# Fitting a helical minibinder to a COQ10 START domain protein

The target was a coenzyme Q-binding protein COQ10 START domain-containing protein from the Terrabacteria group.

Target sequence: MPKSEASVTIDAPMEKIFDAVADQEKAAQYHASGVLTAVNGKPDEVGSSADFDYRVVVGMTVHAKLTVLEVDKPRRLVLEMSGTMPGEWTWNLEQEGQAVKVNFTIDYRVPGGILGKIANQLFLGRINQGNLETTLRGLKVYCET

Starting binder sequence: LSAALKFFKFAFSNTKDKELKSEMIKELVKYLKKGGKFDEDEEKALVDFIKKELKKPYSKDDKNAMKAFIKLIASKNQ

Here is the predicted structure of the unmutated complex.
């Protein structure tokens, strides 16, 4: 199953980091490529959602809805991304001394057939890894300033 | 049309990574050479899409890959 995964260490309180990943209005501030268009429900409530126009790379914007599937505050958040590039987002936070290790995973849902496999294997794996790393760098700056 | 075809066309049309476009076409050709098949509707839509892309400015290598794909489908369907 295709997935992208990265970690970053952030020198900030775990609760602040969790709030920054769970609250999509805060997420819009550090995701330079995402424009928040709607919010439904509370940030860390299962079933709540947010809609984004999300730039994956230069020249490519996708429409996405992020829906909260699982919350274990302040350690874990799972969201479903539906729309053009369906998938599942998993955030895990772990205290490591004075800092917090933040792990971010995107698991893609592969559309059926060879066309879906080719597109996911070559496009999403290559593109989503870069986007994931950029997101973590933005989160680090946001939380540490 | 299938979600997979819509996503493939979206990814192919919207990336500026020239190596990615070529790789996507090469994987289609590889699939056909190994005896792979497409749904009749998907095949028609994919061929139509690639024929449209051939009219755009692409590198020689990209155009050759797209032409090879169309030739392979034509030879398999007679």
């Amino acid at each position: 199953m295709p997935k992208s995964e990265a970690s970053v260490t952030i020198d900030a309180p775990m609760e602040k980091i969790f709030d920054a990943v769970a609250d999509q209005e805060k997420a819009a501030q550090y995701h330079a490529s995402g424009v928040l268009t709607a919010v439904n429900g509370k940030p860390d409530e299962v079933g709540s959602s947010a809609d984004f126009d999300y730039r994956v790379v230069v020249g490519m914007t996708v429409h996405a809805k992020l829906t909260v599937l699982e919350v274990d505050k302040p350690r874990r958040l799972v969201l479903e991304m539906s729309g053009t590039m369906p998938g599942e987002w998993t955030w895990n936070l772990e205290q490591e001394g004075q800092a917090v290790k933040v792990n971010f995973t995107i698991d893609y849902r592969v559309p059926g057939g060879i066309l879906g496999k080719i597109a996911n294997q070559l496009f999403l794996g290559r593109i989503n890894q870069g986007n994931l790393e950029t997101t973590l760098r933005g989160l680090k700056v946001y939380c540490e300033t | 049309l299938s979600a997979a075809l819509k996503f493939f066309k979206f990814a192919f049309s919207n990336t500026k990574d020239k190596e990615l476009k070529s790789e996507m076409i090469k994987e289609l050709v590889k699939y056909l050479k190994k005896g792979g098949k497409f749904d009749e509707d998907e095949e028609k839509a994919l061929v139509d899409f690639i024929k449209k892309e051939l009219k755009k400015p692409y590198s020689k290598d990209d155009k050759n890959a797209m032409k090879a794909f169309i030739k392979l489908i034509a030879s398999k369907n007679q």

All structures and binding changes described here were predicted by a computational model, not observed in experiments.

## The binder's first two helices

The first variant, L20P/Y31H, was a predicted loss against the starting design, the initial reference. Neither could be placed on the target with confidence, so contacts offered no explanation. Both replacements lay in helix 2, where a proline, lacking a backbone NH, may have disturbed the fold.

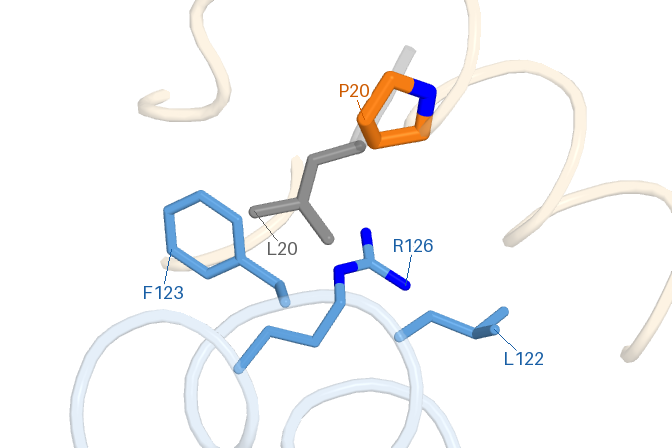
L20P near target L122, F123 and R126, with the old side chain in gray, the new one in orange and target residues in blue. In every panel, a dashed line is a polar contact in that particular model; the text goes by what most predictions agree on, which may be fewer bonds.

F8M/N14R/E23D was also less likely to bind than the start, by the model. It removed an aromatic ring and added a positive charge in helix 1, and shortened an acidic side chain in helix 2. The pose stayed uncertain, and no single replacement could be blamed.

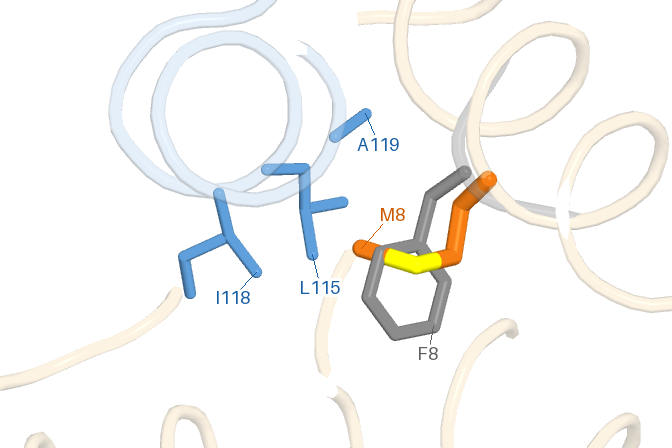
F8M with target L115, I118 and A119, the old binder overlaid on the new pose.

L20P alone was predicted to be harmful. Again there was no reliable complex to inspect, but the proline was enough for a loss without Y31H, consistent with a disrupted helix 2.

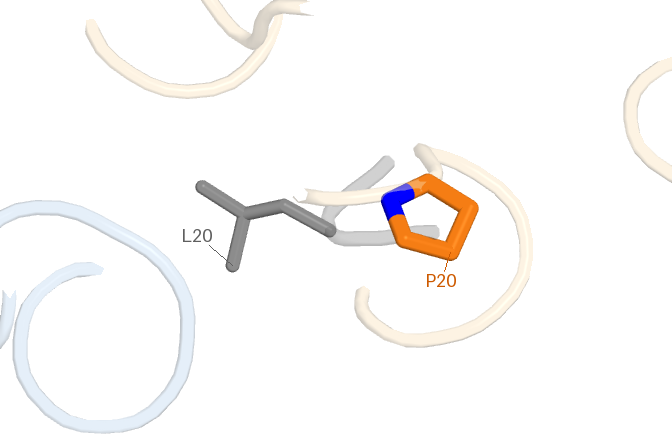
L20P, with the old binder overlaid on the new pose and no target residue near enough to draw.

A4G, in helix 1, gave a predicted gain and became the reference. The binder now had a defined pose, with G4 just grazing target P111, G112, L115 and G116. Glycine usually costs helix stability, so the likely benefit was steric: losing the methyl group may have let the helix approach this stretch of target closely enough to seat its larger side chains.

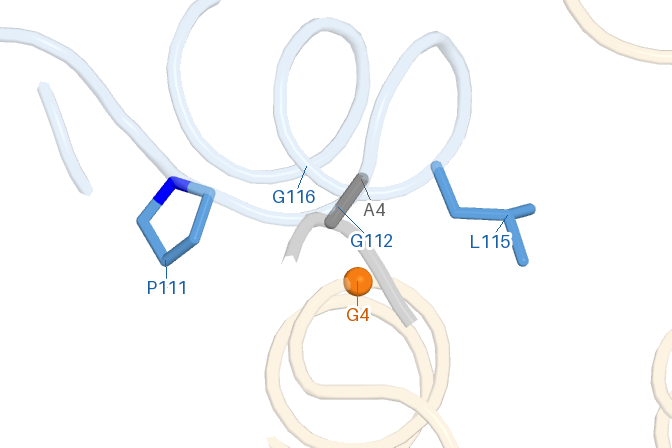
A4G beside target P111, G112, L115 and G116.

## The target surface from P111 to L124

A11Q/L20D/E23R was expected to reduce affinity. In the reference, binder A11 in helix 1 lay against target A119 and F123. From helix 2, L20 covered target L122 and F123, while E23 brushed L122. The variant had no dependable pose. A longer polar side chain at 11 and a carboxylate at 20 would both seem poorly suited to this greasy patch, though their effects were not separated.

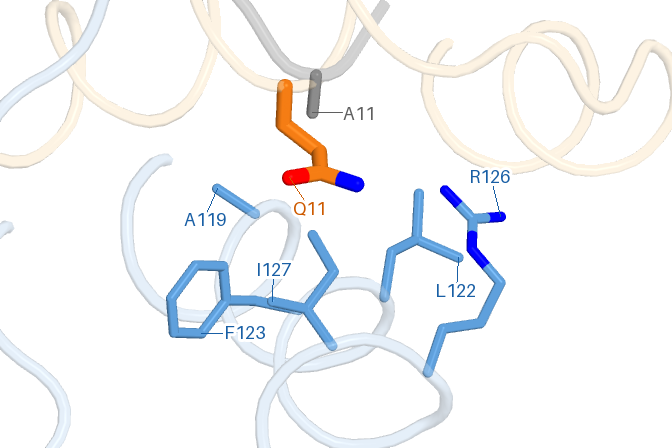
A11Q among target A119, L122, F123, R126 and I127.

A3P/F38L was predicted to be harmless, without an advantage, and was not kept. Binder P3 met target P111 as the alanine had, and L38, in a loop, met target L115 as the phenylalanine had. That target leucine gained a contact with binder L28 and lost one with binder E42. Proline was probably tolerated because the first turn of a helix has little need of its backbone NH groups.

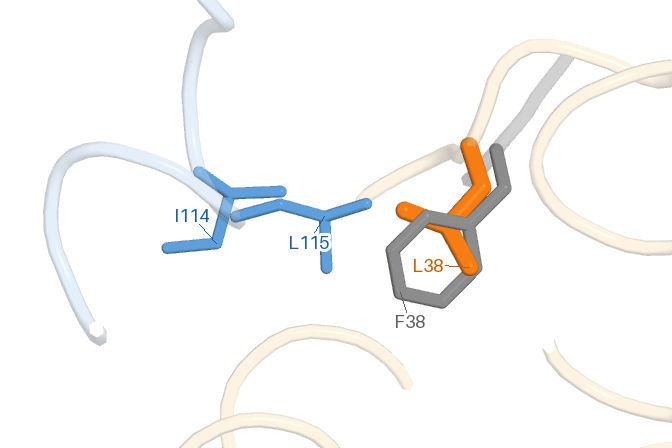
F38L next to target I114 and L115.

G4A/F10H, both in helix 1, came out as a predicted loss. It restored the methyl group facing target P111, G112, L115 and G116, and put a more polar ring where binder F10 had rested on target V57, G59 and M60. The pose became uncertain, as in all the earlier designs with A4, although the histidine may have contributed.

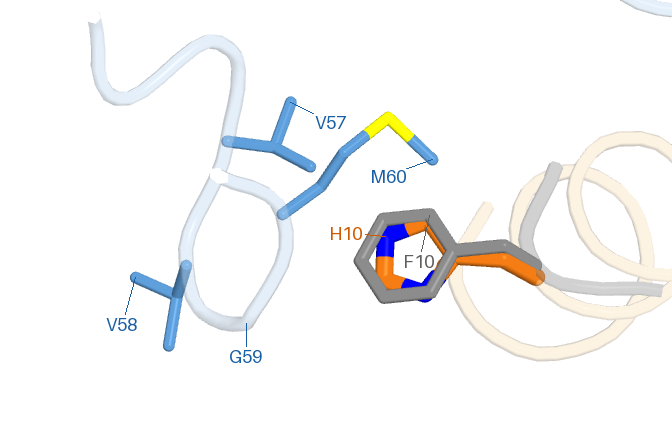
F10H with target V57, V58, G59 and M60, the variant overlaid on the earlier design's pose.

F7R/L20P/F38K was far less likely to bind, by the model. Binder F7 had reached from helix 1 into a hydrophobic cluster of target M60, V110, P111 and L124. Binder L20 had lain on target L122 and F123, and binder F38 on target L115. No trustworthy pose remained. Charges at these apolar sites would be costly to bury, and plausibly compounded a proline already unfavorable by itself.

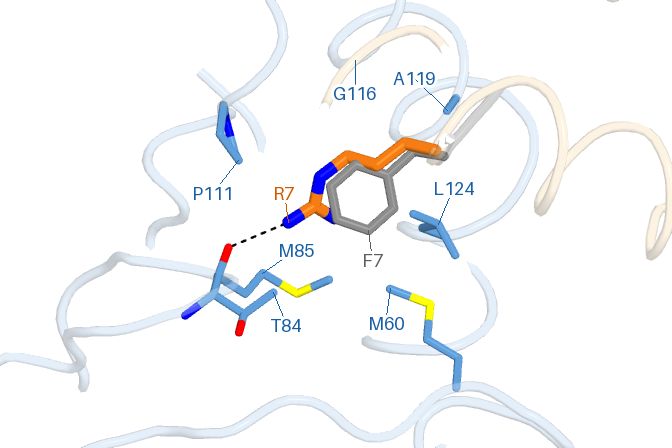
F7R amid target M60, T84, M85, P111, G116, A119 and L124.

## Helix 1 and the turn into helix 2

K18T left predicted binding about the same, and the A4G design remained the reference. Neither side chain at this helix 2 position made a lasting contact with the target, which probably explains the indifference.

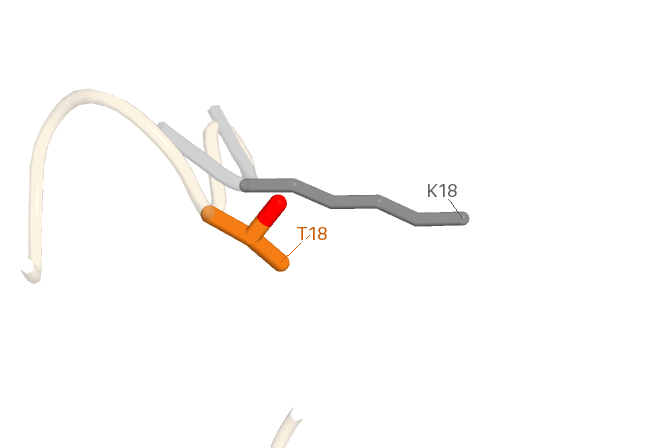
K18T, with no target residue close enough to be shown.

F10A/A11S produced a large predicted gain, and both replacements were carried forward. Binder A10 kept only target M60, giving up the ring's contacts with V57 and G59, while S11 sat on target A119 and F123 as the alanine had. The new interactions arose elsewhere on helix 1. F7 reached target M85, and N14 settled against target V57 and hydrogen-bonded to the backbone of V58. Removing a bulky ring may have let its neighbors seat better, but the serine's share could not be separated.

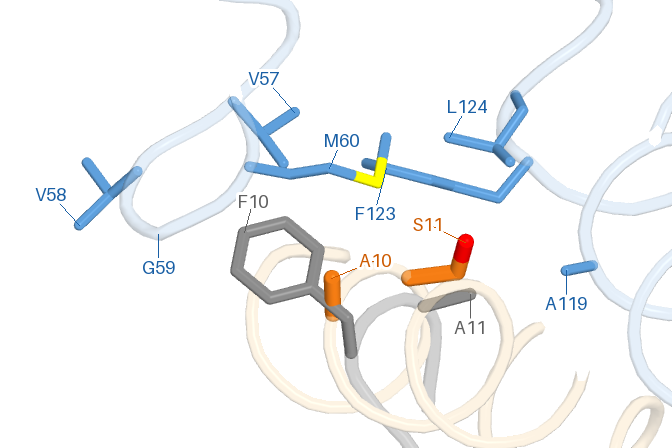
F10A and A11S with target V57, V58, G59, M60, A119, F123 and L124.

A3L/T15M/D48K was expected to enhance affinity and took over as the reference. Binder L3 stayed on target P111. In the loop after helix 1, M15 touched target L122 as well as F123, which the threonine had already reached, and binder M24 picked up target A119. K48 in helix 3, like the aspartate, had no stable target partner. Broader hydrophobic coverage was a reasonable explanation for the combined result.

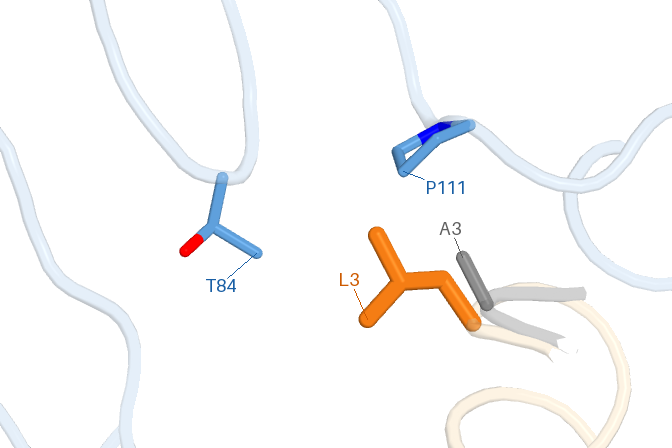
A3L near target T84 and P111.

## Along the target's I114 to R126 segment

F8W/M15F was predicted to be harmful. Binder W8 in helix 1 retained target L115 and I118, and F15 retained target L122 and F123, but binder M24 lost its contact with target I118. The larger rings found no new partners and may have crowded the neighboring packing.

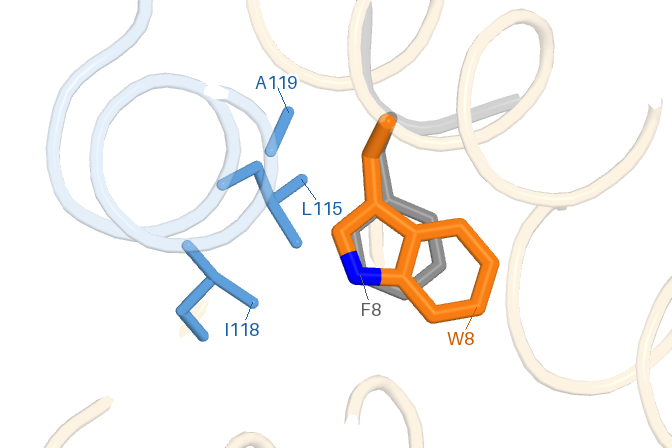
F8W against target L115, I118 and A119.

L3I/M15E/L28A was about as likely to bind as the reference, by the model, and was not adopted. Binder I3 still met target P111. E15 kept target F123 and exchanged L122 for a salt bridge with target R126, while A28 in helix 2 only skimmed target I118, where the leucine had packed. Elsewhere, binder L46 gained target L115 and binder M24 lost target A119. The new interactions may have offset the lost ones.

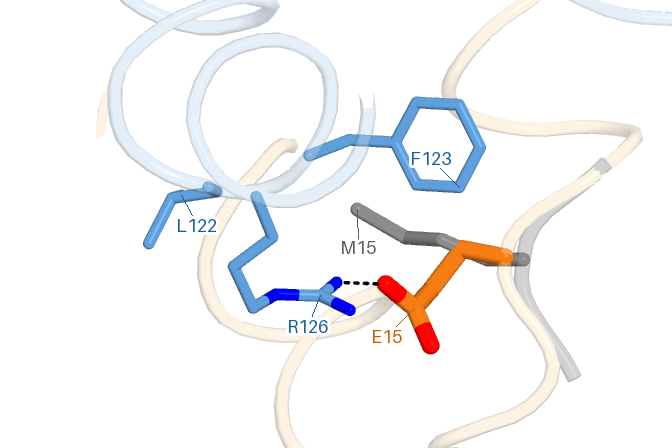
M15E with target L122, F123 and R126.

G4W/F7W brought a large predicted loss. Binder G4 had marked the close approach to target P111, G112, L115 and G116, and F7 had been surrounded by target M60, V62, T84, M85, V110, P111 and L124. The variant could not be positioned reliably. Since even alanine was unfavorable at 4, a tryptophan there probably obstructed the approach, leaving open whether the site around 7 could accept a larger ring.

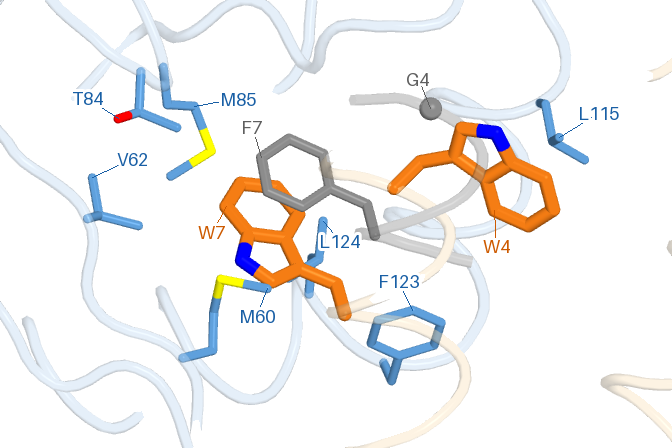
G4W and F7W with target M60, V62, T84, M85, L115, F123 and L124.

L3V/M24R was expected to reduce affinity sharply. Binder V3 preserved the contact with target P111. In helix 2, M24 had lain across target I118, A119 and L122, whereas R24 reached only I118 and L122. The hydrogen bond from binder N14 to target V58 also disappeared. Arginine was the likelier cause, since a charge on this apolar face could shift the whole binder, but it was not tested alone.

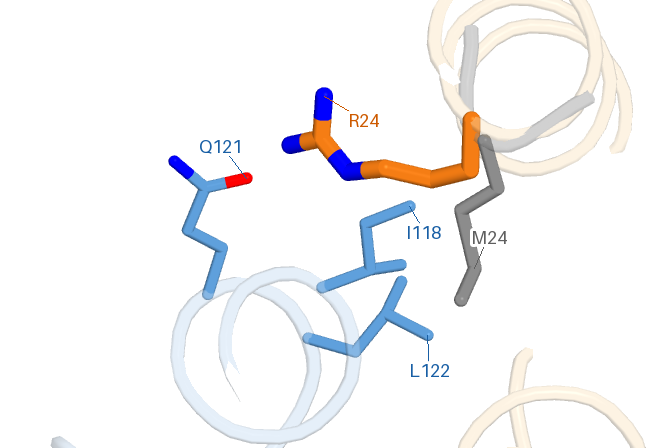
M24R with target I118, Q121 and L122, the old binder overlaid on the new pose.

S11W/E23Y/Y31I was predicted to be very harmful. Binder S11 had fitted against target A119 and F123, while E23 and Y31 in helix 2 had leaned on target L122 and I114, respectively. The variant lacked a well-defined pose. Together with the earlier variant containing A11Q, this suggested little room at position 11, although both carried other replacements.

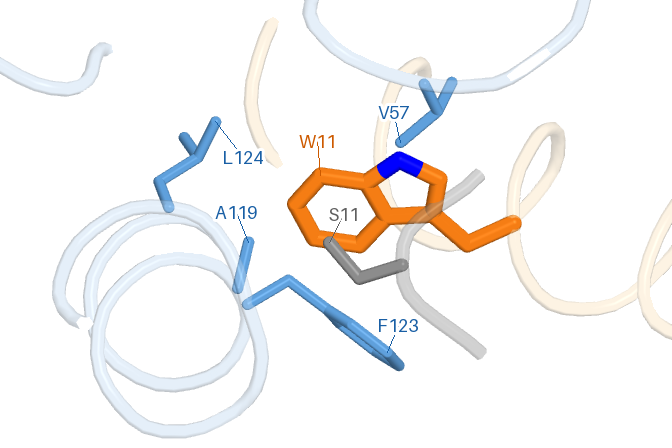
S11W among target V57, A119, F123 and L124.

F38L/A45N was predicted to be helpful and became the reference. In its loop, binder L38 held target L115 but gave up the phenylalanine's contact with I114, and binder L28 gained target L115. Position 45 in helix 3 had no persistent target contact before or after. The contacts did not clearly explain the gain, and since F38L had been neutral alongside A3P in an earlier background, neither replacement could take the credit.

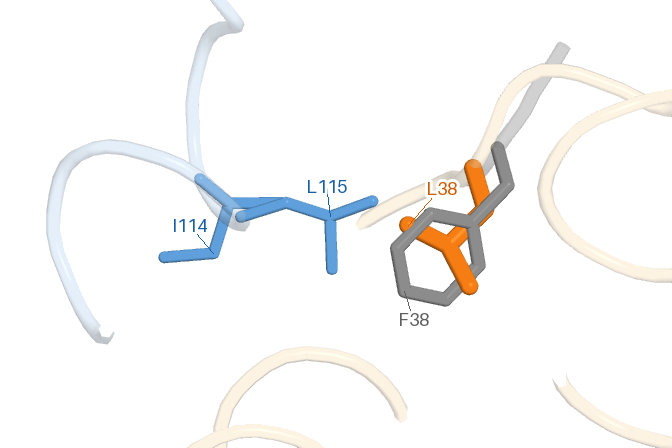
F38L beside target I114 and L115.

## The whole interface

That variant was the best overall, and far more likely to bind than the start, by the model. It carried A3L/A4G/F10A/A11S/T15M/F38L/A45N/D48K and had a confidently predicted interface.

Final binder sequence: LSLGLKFFKASFSNMKDKELKSEMIKELVKYLKKGGKLDEDEEKNLVKFIKKELKKPYSKDDKNAMKAFIKLIASKNQ

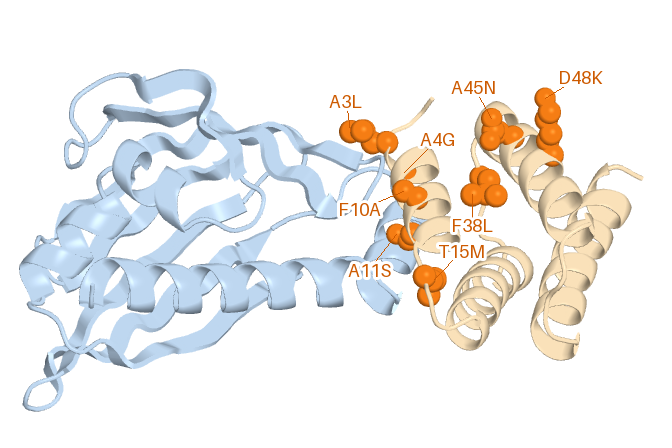
The final complex, with the target in pale blue, the binder in pale orange and side chains that differ from the start as orange spheres.

The predictions favored a mostly hydrophobic binding face, with small residues where helix 1 approached the target. Glycine at binder position 4 had the clearest support, as the only gain from a single replacement, and alanine at 10 and serine at 11 were favored as a pair. Between these, binder F7 filled the site formed by target M60, M85, V110, P111 and L124, and F8 covered target L115 and I118. Binder N14 supplied a polar anchor to the backbone of target V58.

Around that core, the model favored apolar cover for the target's exposed helical side chains: binder M24 on target I118, A119 and L122, binder Y31 on target I114, and binder L5, L28 and L38 on target L115. Binder E27 and E42 added packing against target I118 and L115, respectively. The edges seemed more forgiving. Several apolar side chains at binder position 3 reached target P111, and position 15 accommodated either methionine on target F123 or, in one combination, glutamate paired with target R126.

The predictions argued against proline at binder position 20 and anything larger than glycine at 4. Less firmly, because the evidence came from combined replacements, they also disfavored bulk at 11, larger aromatic residues at 8 and 15 together, and charges at the hydrophobic positions 7, 20, 24 and 38.